# Fitting a helical minibinder to an HMA domain

How do you fit helices against a surface of strands and loops that mixes greasy side chains, charges and backbone groups? Burying the greasy parts is generally favorable, but any polar group that loses its water needs a new partner. That is the problem posed here by an HMA domain-containing protein from Actinomycetes.

The target sequence, possibly one domain of the protein: MPLLTVQLPPGATLNDALRALHLTPSDVDTGYGLVAVDPTRGTYALRVDEPVAERVAAAAGVTVFADPRIEQANGDSCG

The starting minibinder, 79 residues long: SMLDELRRLFAEDGVPISEKALRKIRDIVLGAKSPSEVAEKSIAVFKREYGDSEELRKAHLQAVAIAISYYIAWKKRNQ

The predicted pose of the binder on its target:
């Protein structure tokens, strides 16, 4: 589930982020919620579904980060 | 091995990070009870690592994404 960052005024809530991006709670990981990455710059992070991330990637102030690859505990991903 | 995985993920994305910061992130991941805790505790680590530099802002945001997404994938592997 990709992470994205968004620019919002200080004191923003998850609902503010959803409204700004035209999303619903079902589009995001509400268990994660909205996290302040850089509150002095108004940068917040939330996790969204991959199709949602693709849809909002062009929005101003939004940056999307793909999930990192990690080595499999029971599998082999090295080649 | 967690430290090795984190180091590799930061390097693959071209995100500079010190070994001291990597060890702090590893400790946070190992002790966190939720992805939100990882994000909250890592704020100070990344703020110290990247500061308010506009040049490093993308790296800062990517570092947050790596830490949180790694925690989620790691927990999924260990459930």
């Amino acid at each position: 589930m990709p992470l994205l960052t968004v620019q919002l005024p200080p004191g923003a809530t998850l609902n503010d982020a959803l409204r700004a991006l035209h999303l619903t709670p079902s589009d995001v990981d509400t268990g994660y919620g909205l996290v302040a990455v850089d509150p002095t710059r108004g940068t917040y992070a939330l996790r969204v579904d991959e199709p949602v991330a693709e849809r909002v990637a062009a929005a101003a102030g939004v940056t999307v980060f793909a999930d990192p690859r990690i080595e499999q505990a029971n599998g082999d991903s090295c080649g | 091995s967690m430290l090795d995985e984190l180091r590799r993920l930061f390097a693959e994305d071209g995100v500079p990070i010190s070994e001291k910061a990597l060890r702090k992130i590893r400790d946070i991941v190992l002790g966190a009870k939720s992805p939100s805790e990882v994000a909250e505790k890592s704020i100070a680590v990344f703020k110290r690592e990247y500061g308010d530099s506009e040049e490093l802002r993308k790296a800062h945001l990517q570092a947050v994404a790596i830490a949180i997404s790694y925690y989620i994938a790691w927990k999924k592997r260990n459930q």

Every structure and outcome here is computed rather than measured, with effects judged by how a structure predictor rates the interface. Each mutant is made from the running best, initially the starting design, and compared with it.

## Helices 3 and 4 against the strands

What does leucine in place of Ala65 do on the binder's helix 4? The mutant ranks higher and becomes the running best. Alanine touches target Phe65, while leucine keeps that contact and also reaches target Thr5. The longer hydrophobic side chain probably fills space over the strands.

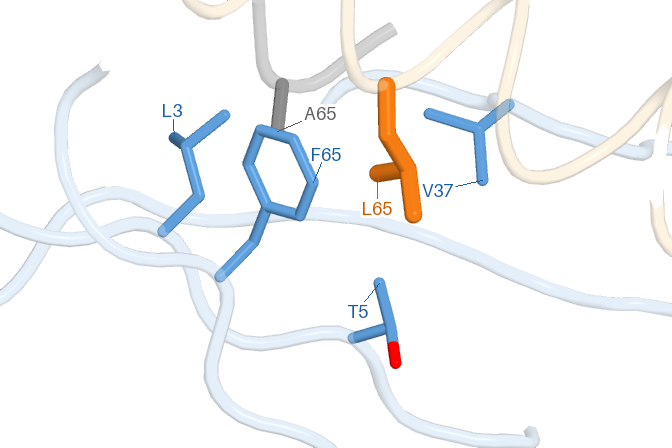
Leucine in place of Ala65 near target Thr5 and Phe65, with the old side chain gray, the new one orange and target residues blue. Throughout, dashed lines are the polar contacts of just the one model drawn; the text follows the consensus of the predictions, so the two can differ.

What about leucine in place of Ile43 together with valine in place of Ile68? This is a far better predicted binder, and both changes carry forward. On helix 3, position 43 trades target Val37 for Asp38. Ile68 only grazes the strands, whereas the smaller valine rests against target Tyr32 and Val35. The binder shifts, and its Ser36 gains a hydrogen bond to the backbone of target Ala36. A better seating may explain the gain, though neither change can be credited alone.

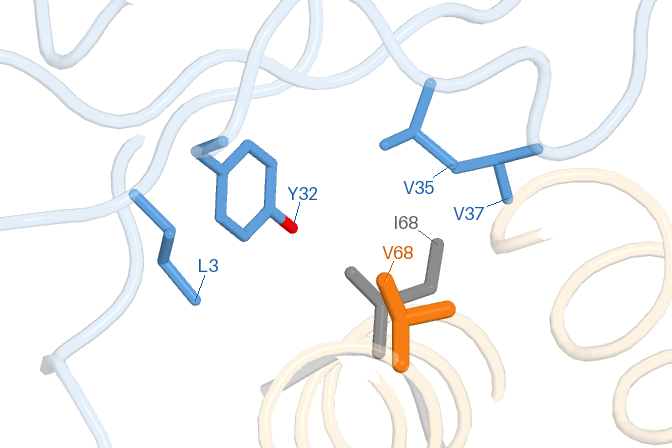
Valine in place of Ile68, with target Leu3, Tyr32, Val35 and Val37.

How does the binder fare with phenylalanine in place of Ala39, tyrosine in place of Leu43 and valine in place of Ser69? It ranks far lower. The original residues touch target Val37, Asp38 and Pro68, respectively. All three replacements are bigger, so crowding is plausible, but the mutant cannot be placed reliably enough to tell.

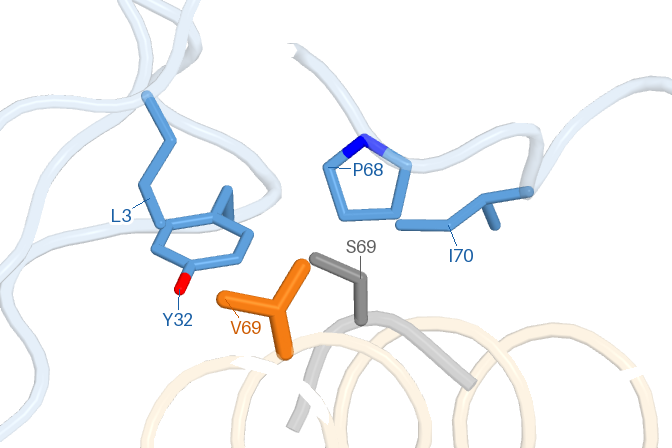
Valine in place of Ser69, with target Pro68 and Ile70.

## Helix 4 around target Phe65 and Pro68

What follows from valine in place of Gln62 and methionine in place of Ser69? The pair is predicted to diminish binding sharply. Position 62 still touches target Phe65, but methionine exchanges serine's contact with target Pro68 for Leu3, Arg47 and Ile70. Helix 3 meanwhile loses contacts along target Val35 to Val37, suggesting a cost elsewhere in the interface.

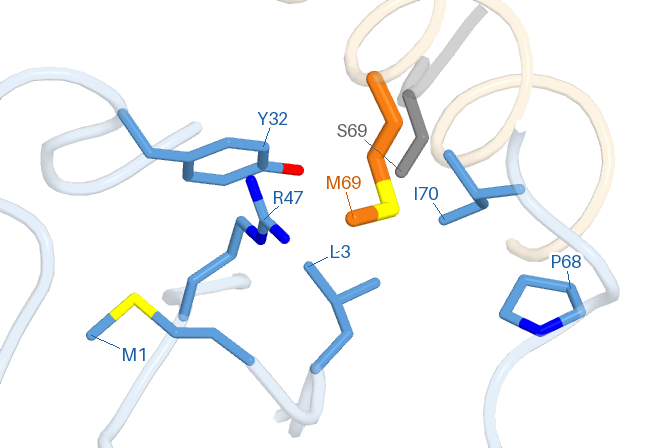
Methionine in place of Ser69, with target Leu3, Arg47, Pro68 and Ile70.

And tyrosine in place of Ser69, on its own? The result is a far poorer predicted binder. The ring retains target Pro68 and adds target Leu3, Arg47 and Ile70, while binder Ser36 stops resting against target Ala36. Touching more residues need not mean fitting better, and this spot seems ill suited to bulk.

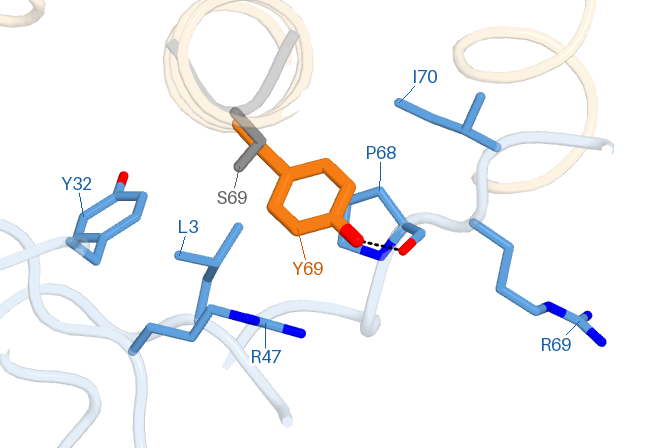
Tyrosine in place of Ser69, with target Leu3, Arg47, Pro68 and Ile70.

What happens with histidine in place of Arg8, aspartate in place of Lys58 and tyrosine in place of Leu65? The mutant ranks far lower. In the running best, Arg8 is peripheral, Lys58 lies against target Thr63 and Phe65, and Leu65 meets target Leu3 and Phe65. Disturbing that patch could be responsible, but there is no trustworthy model of the new complex.

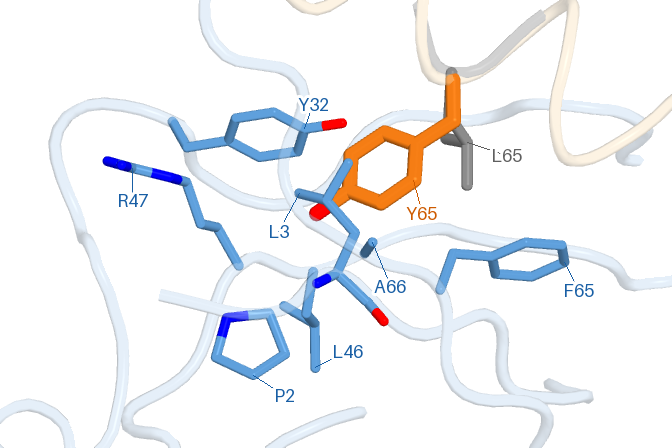
Tyrosine in place of Leu65, laid onto the earlier design's pose, with target Leu3 and Phe65.

## Along target Ala36 to Thr43

Does glutamine in place of Glu40 matter on helix 3? It is predicted to boost binding, and this mutant becomes the running best. Glutamate only brushes target Val37, but glutamine hydrogen-bonds to the backbone of target Ala36 and leans on target Pro39. Its amide can donate a hydrogen bond, which a charged carboxylate cannot, and that likely explains the advantage.

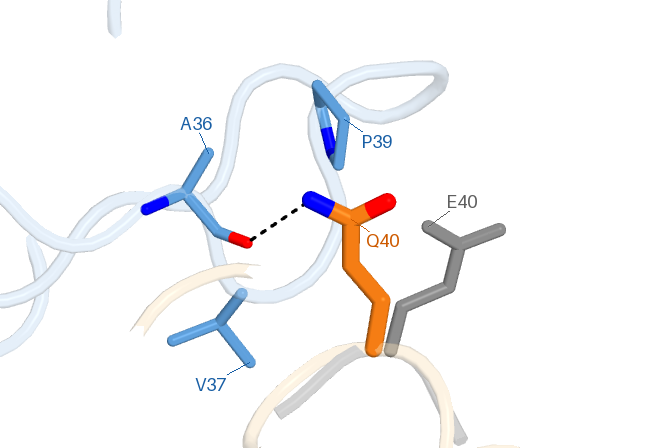
Glutamine in place of Glu40, with target Ala36, Val37 and Pro39.

How does tyrosine in place of Arg57 compare? It ranks about the same and is not kept. From helix 4, arginine forms a salt bridge with target Asp38 and a hydrogen bond with target Thr43, but lies against the similarly charged target Arg41. Tyrosine hydrogen-bonds to the first two and still touches the third. Relief from repulsion may offset the lost salt bridge.

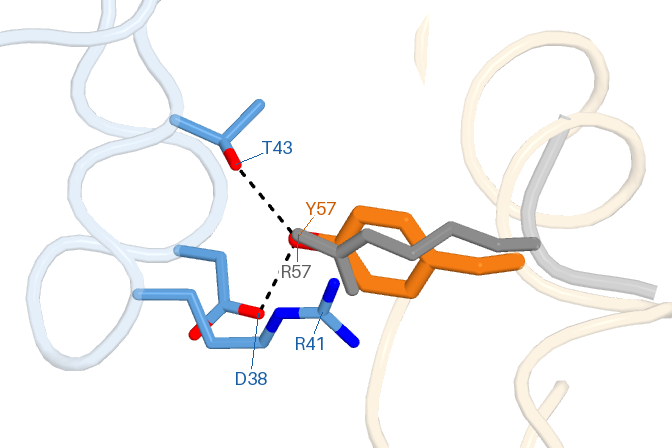
Tyrosine in place of Arg57, with target Asp38, Arg41 and Thr43.

What does tyrosine in place of Gln40 bring? It gives a poorer predicted binder. The ring only skims target Ala36 and Val37, giving up glutamine's backbone hydrogen bond and its contact with target Pro39. Binder Lys47 also loses a salt bridge to target Asp38. Tyrosine can donate a hydrogen bond too, but apparently lacks the geometry here.

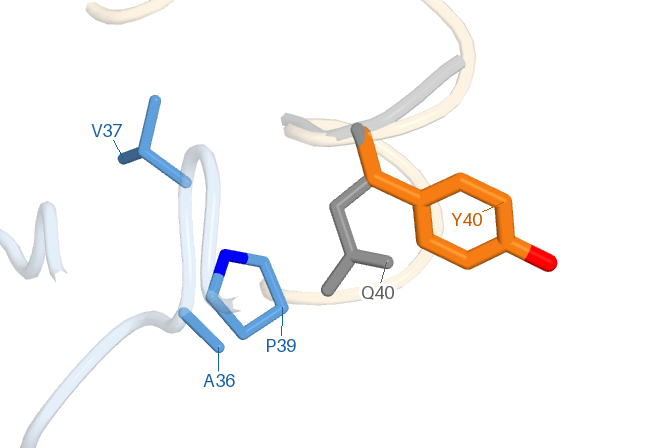
Tyrosine in place of Gln40, with target Ala36, Val37 and Pro39.

What is the effect of arginine in place of Leu61 on helix 4? Predicted binding falls steeply. Leucine touches target Thr43 and Phe65, whereas arginine keeps only the threonine. The binder moves, and its Ser36 loses the hydrogen bond to target Ala36. A long, charged side chain seems a poor substitute for compact hydrocarbon beside an aromatic ring.

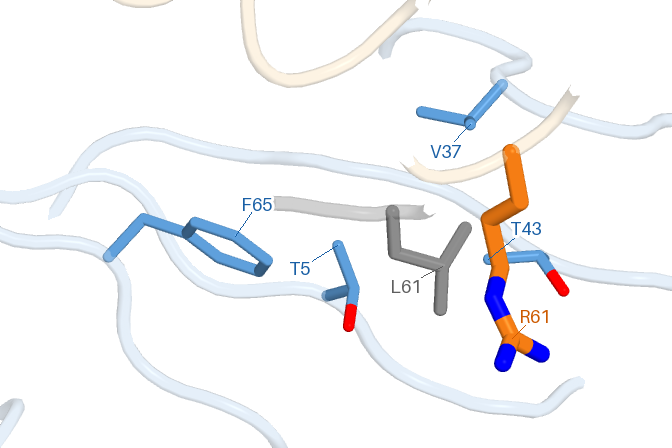
Arginine in place of Leu61, with target Thr43 and Phe65.

Where do threonine in place of Ser36, leucine in place of Val45 and glycine in place of Ser69 leave the design? It ranks lower. Threonine misses serine's hydrogen bond to target Ala36, and glycine gives up target Pro68. Position 45 has no consistent target contact either way. Either loss could matter, as could glycine's tendency to loosen a helix.

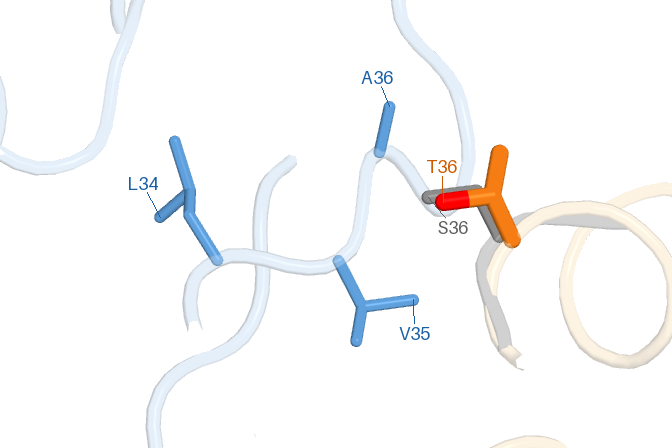
Threonine in place of Ser36, with target Leu34, Val35 and Ala36.

What about leucine in place of both Ala39 and Arg57? This mutant is a much poorer predicted binder. Position 39 leaves target Val37 for Leu3 and Val35 as the binder repositions. Leu57 cannot reproduce arginine's polar bonds to target Asp38 and Thr43 and hardly reaches the target. Tyrosine's earlier tie suggests those bonds matter, though the two changes cannot be separated.

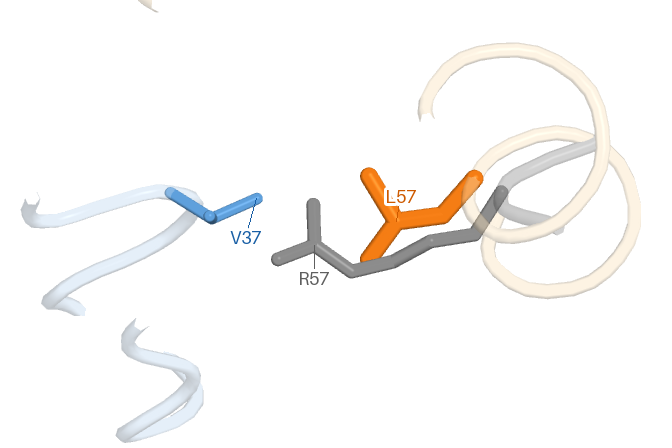
Leucine in place of Arg57 near target Val37, with the old binder laid onto the new pose.

## The target's Arg69 to Ala73 loop and the strands

How do asparagine in place of Glu12, phenylalanine in place of Ala39 and methionine in place of Ala73 combine? They are predicted to diminish binding greatly. Position 12 stays marginal, while positions 39 and 73 keep their respective partners, target Val37 and Ile70. However, the binder shifts, and its Ser36 and Gln40 both lose their hydrogen bonds to target Ala36. The added bulk may push helix 3 out of register.

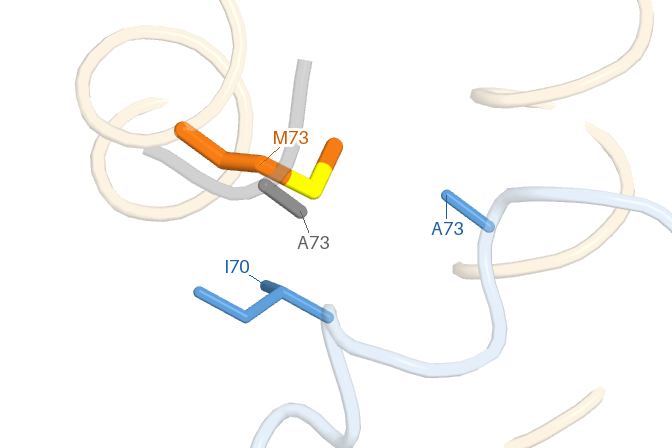
Methionine in place of Ala73, with target Ile70 and Ala73.

What comes of glutamate in place of Arg8 and arginine in place of Gln40? The mutant ranks lower. Neither residue at position 8 holds a target contact, and Arg40 merely grazes target Val37. Losing glutamine's backbone hydrogen bond is the likelier cause, consistent with glutamate and tyrosine at position 40.

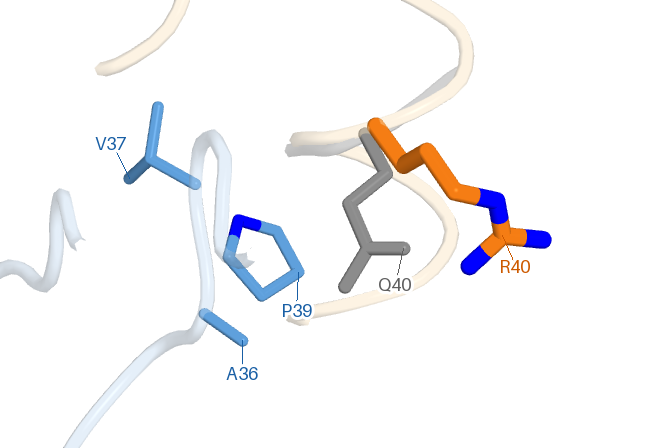
Arginine in place of Gln40, with target Ala36, Val37 and Pro39.

Do arginine in place of Lys47, phenylalanine in place of Tyr70 and isoleucine in place of Arg77 alter the picture? Predicted binding is essentially unchanged, so the running best stands. Position 47 keeps its salt bridge to target Asp38 but now sits near the positive target Arg41. Phe70 retains target Ile70, and both it and Ile77 touch target Ala73. Small gains and costs may cancel.

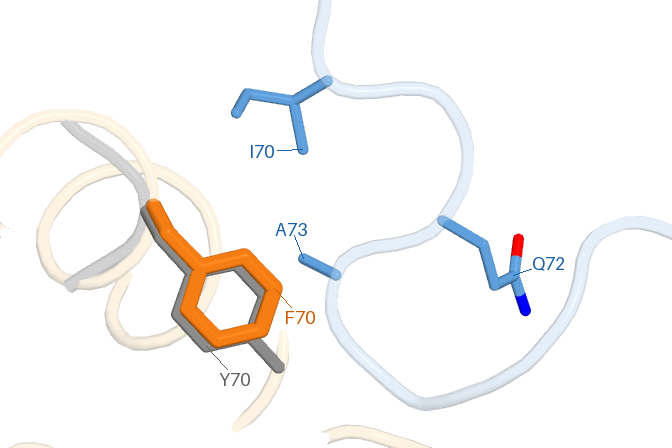
Phenylalanine in place of Tyr70, with target Ile70, Gln72 and Ala73.

What happens with alanine in place of Leu9, glutamate in place of Arg23 and aspartate in place of Ser36? The mutant ranks higher and becomes the running best. On helix 1, alanine largely gives up target Ile70, while position 23 on helix 2 has no lasting target contact. Aspartate preserves serine's hydrogen bond to target Ala36. Binder Glu5 and Arg77 gain contact with target Gln72, but the contacts do not clearly explain the improvement.

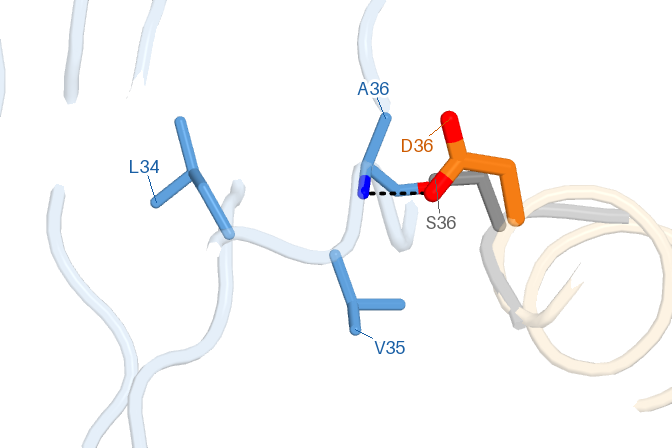
Aspartate in place of Ser36, with target Leu34, Val35 and Ala36.

How do leucine in place of Glu5 and tyrosine in place of Leu65 fare? Together they rank far lower. Leu5 still touches target Gln72 but loses glutamate's hydrogen bond to the backbone of target Ala73. Tyr65 keeps leucine's partners, reaches target Pro68 and hydrogen-bonds to target Asp67. Binder Ile66 and Ser69 both lose target Pro68, so the ring may gain its contacts at its neighbors' expense.

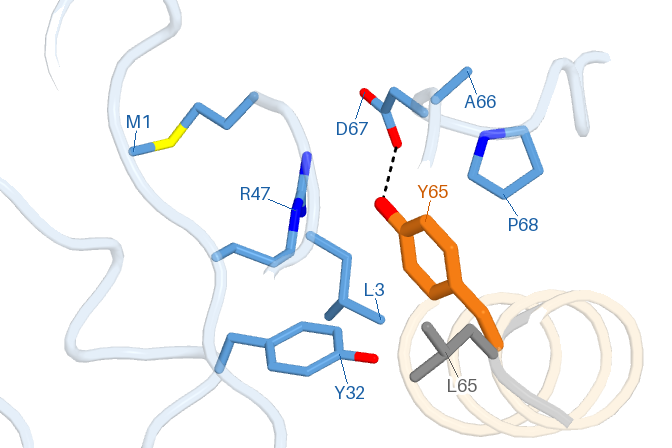
Tyrosine in place of Leu65, with target Leu3, Asp67 and Pro68.

## The whole interface

The overall best combines Ala9, Glu23, Asp36, Gln40, Leu43, Leu65 and Val68. It is a far better predicted binder than the start, and its interface is modelled with confidence.

Its sequence: SMLDELRRAFAEDGVPISEKALEKIRDIVLGAKSPDEVAQKSLAVFKREYGDSEELRKAHLQAVLIAVSYYIAWKKRNQ

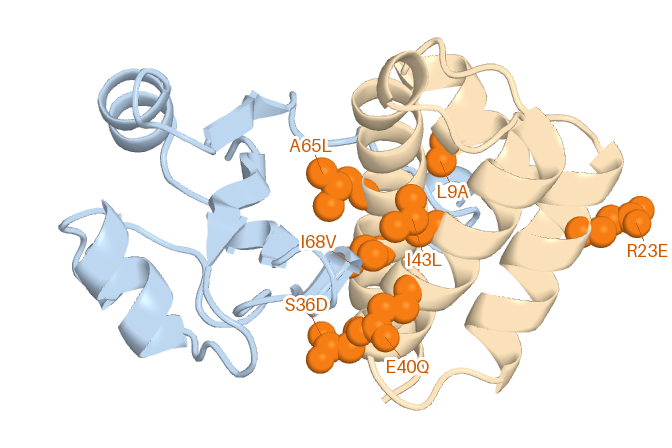
The final complex, with the target pale blue, the binder pale orange and side chains that differ from the start as orange spheres.

The predictions favor a center of moderately sized hydrophobic side chains: leucines at binder positions 61 and 65 around target Phe65, and valine at 68 against target Tyr32 and Val35, tested only alongside leucine at 43. Around that center they favor well-placed polar groups. Glutamine at 40 and serine or aspartate at 36 engage the backbone of target Ala36, while arginine or tyrosine at 57 bonds to target Asp38 and Thr43.

The clearest things to avoid are arginine at binder position 61 and tyrosine at 40 or 69. Serine outranks every alternative tried at 69, although valine, methionine and glycine appear only in combinations, as do the disfavored larger residues at 39 and tyrosine at 65. Overall, the models prefer side chains that let helices 3 and 4 settle onto the target together.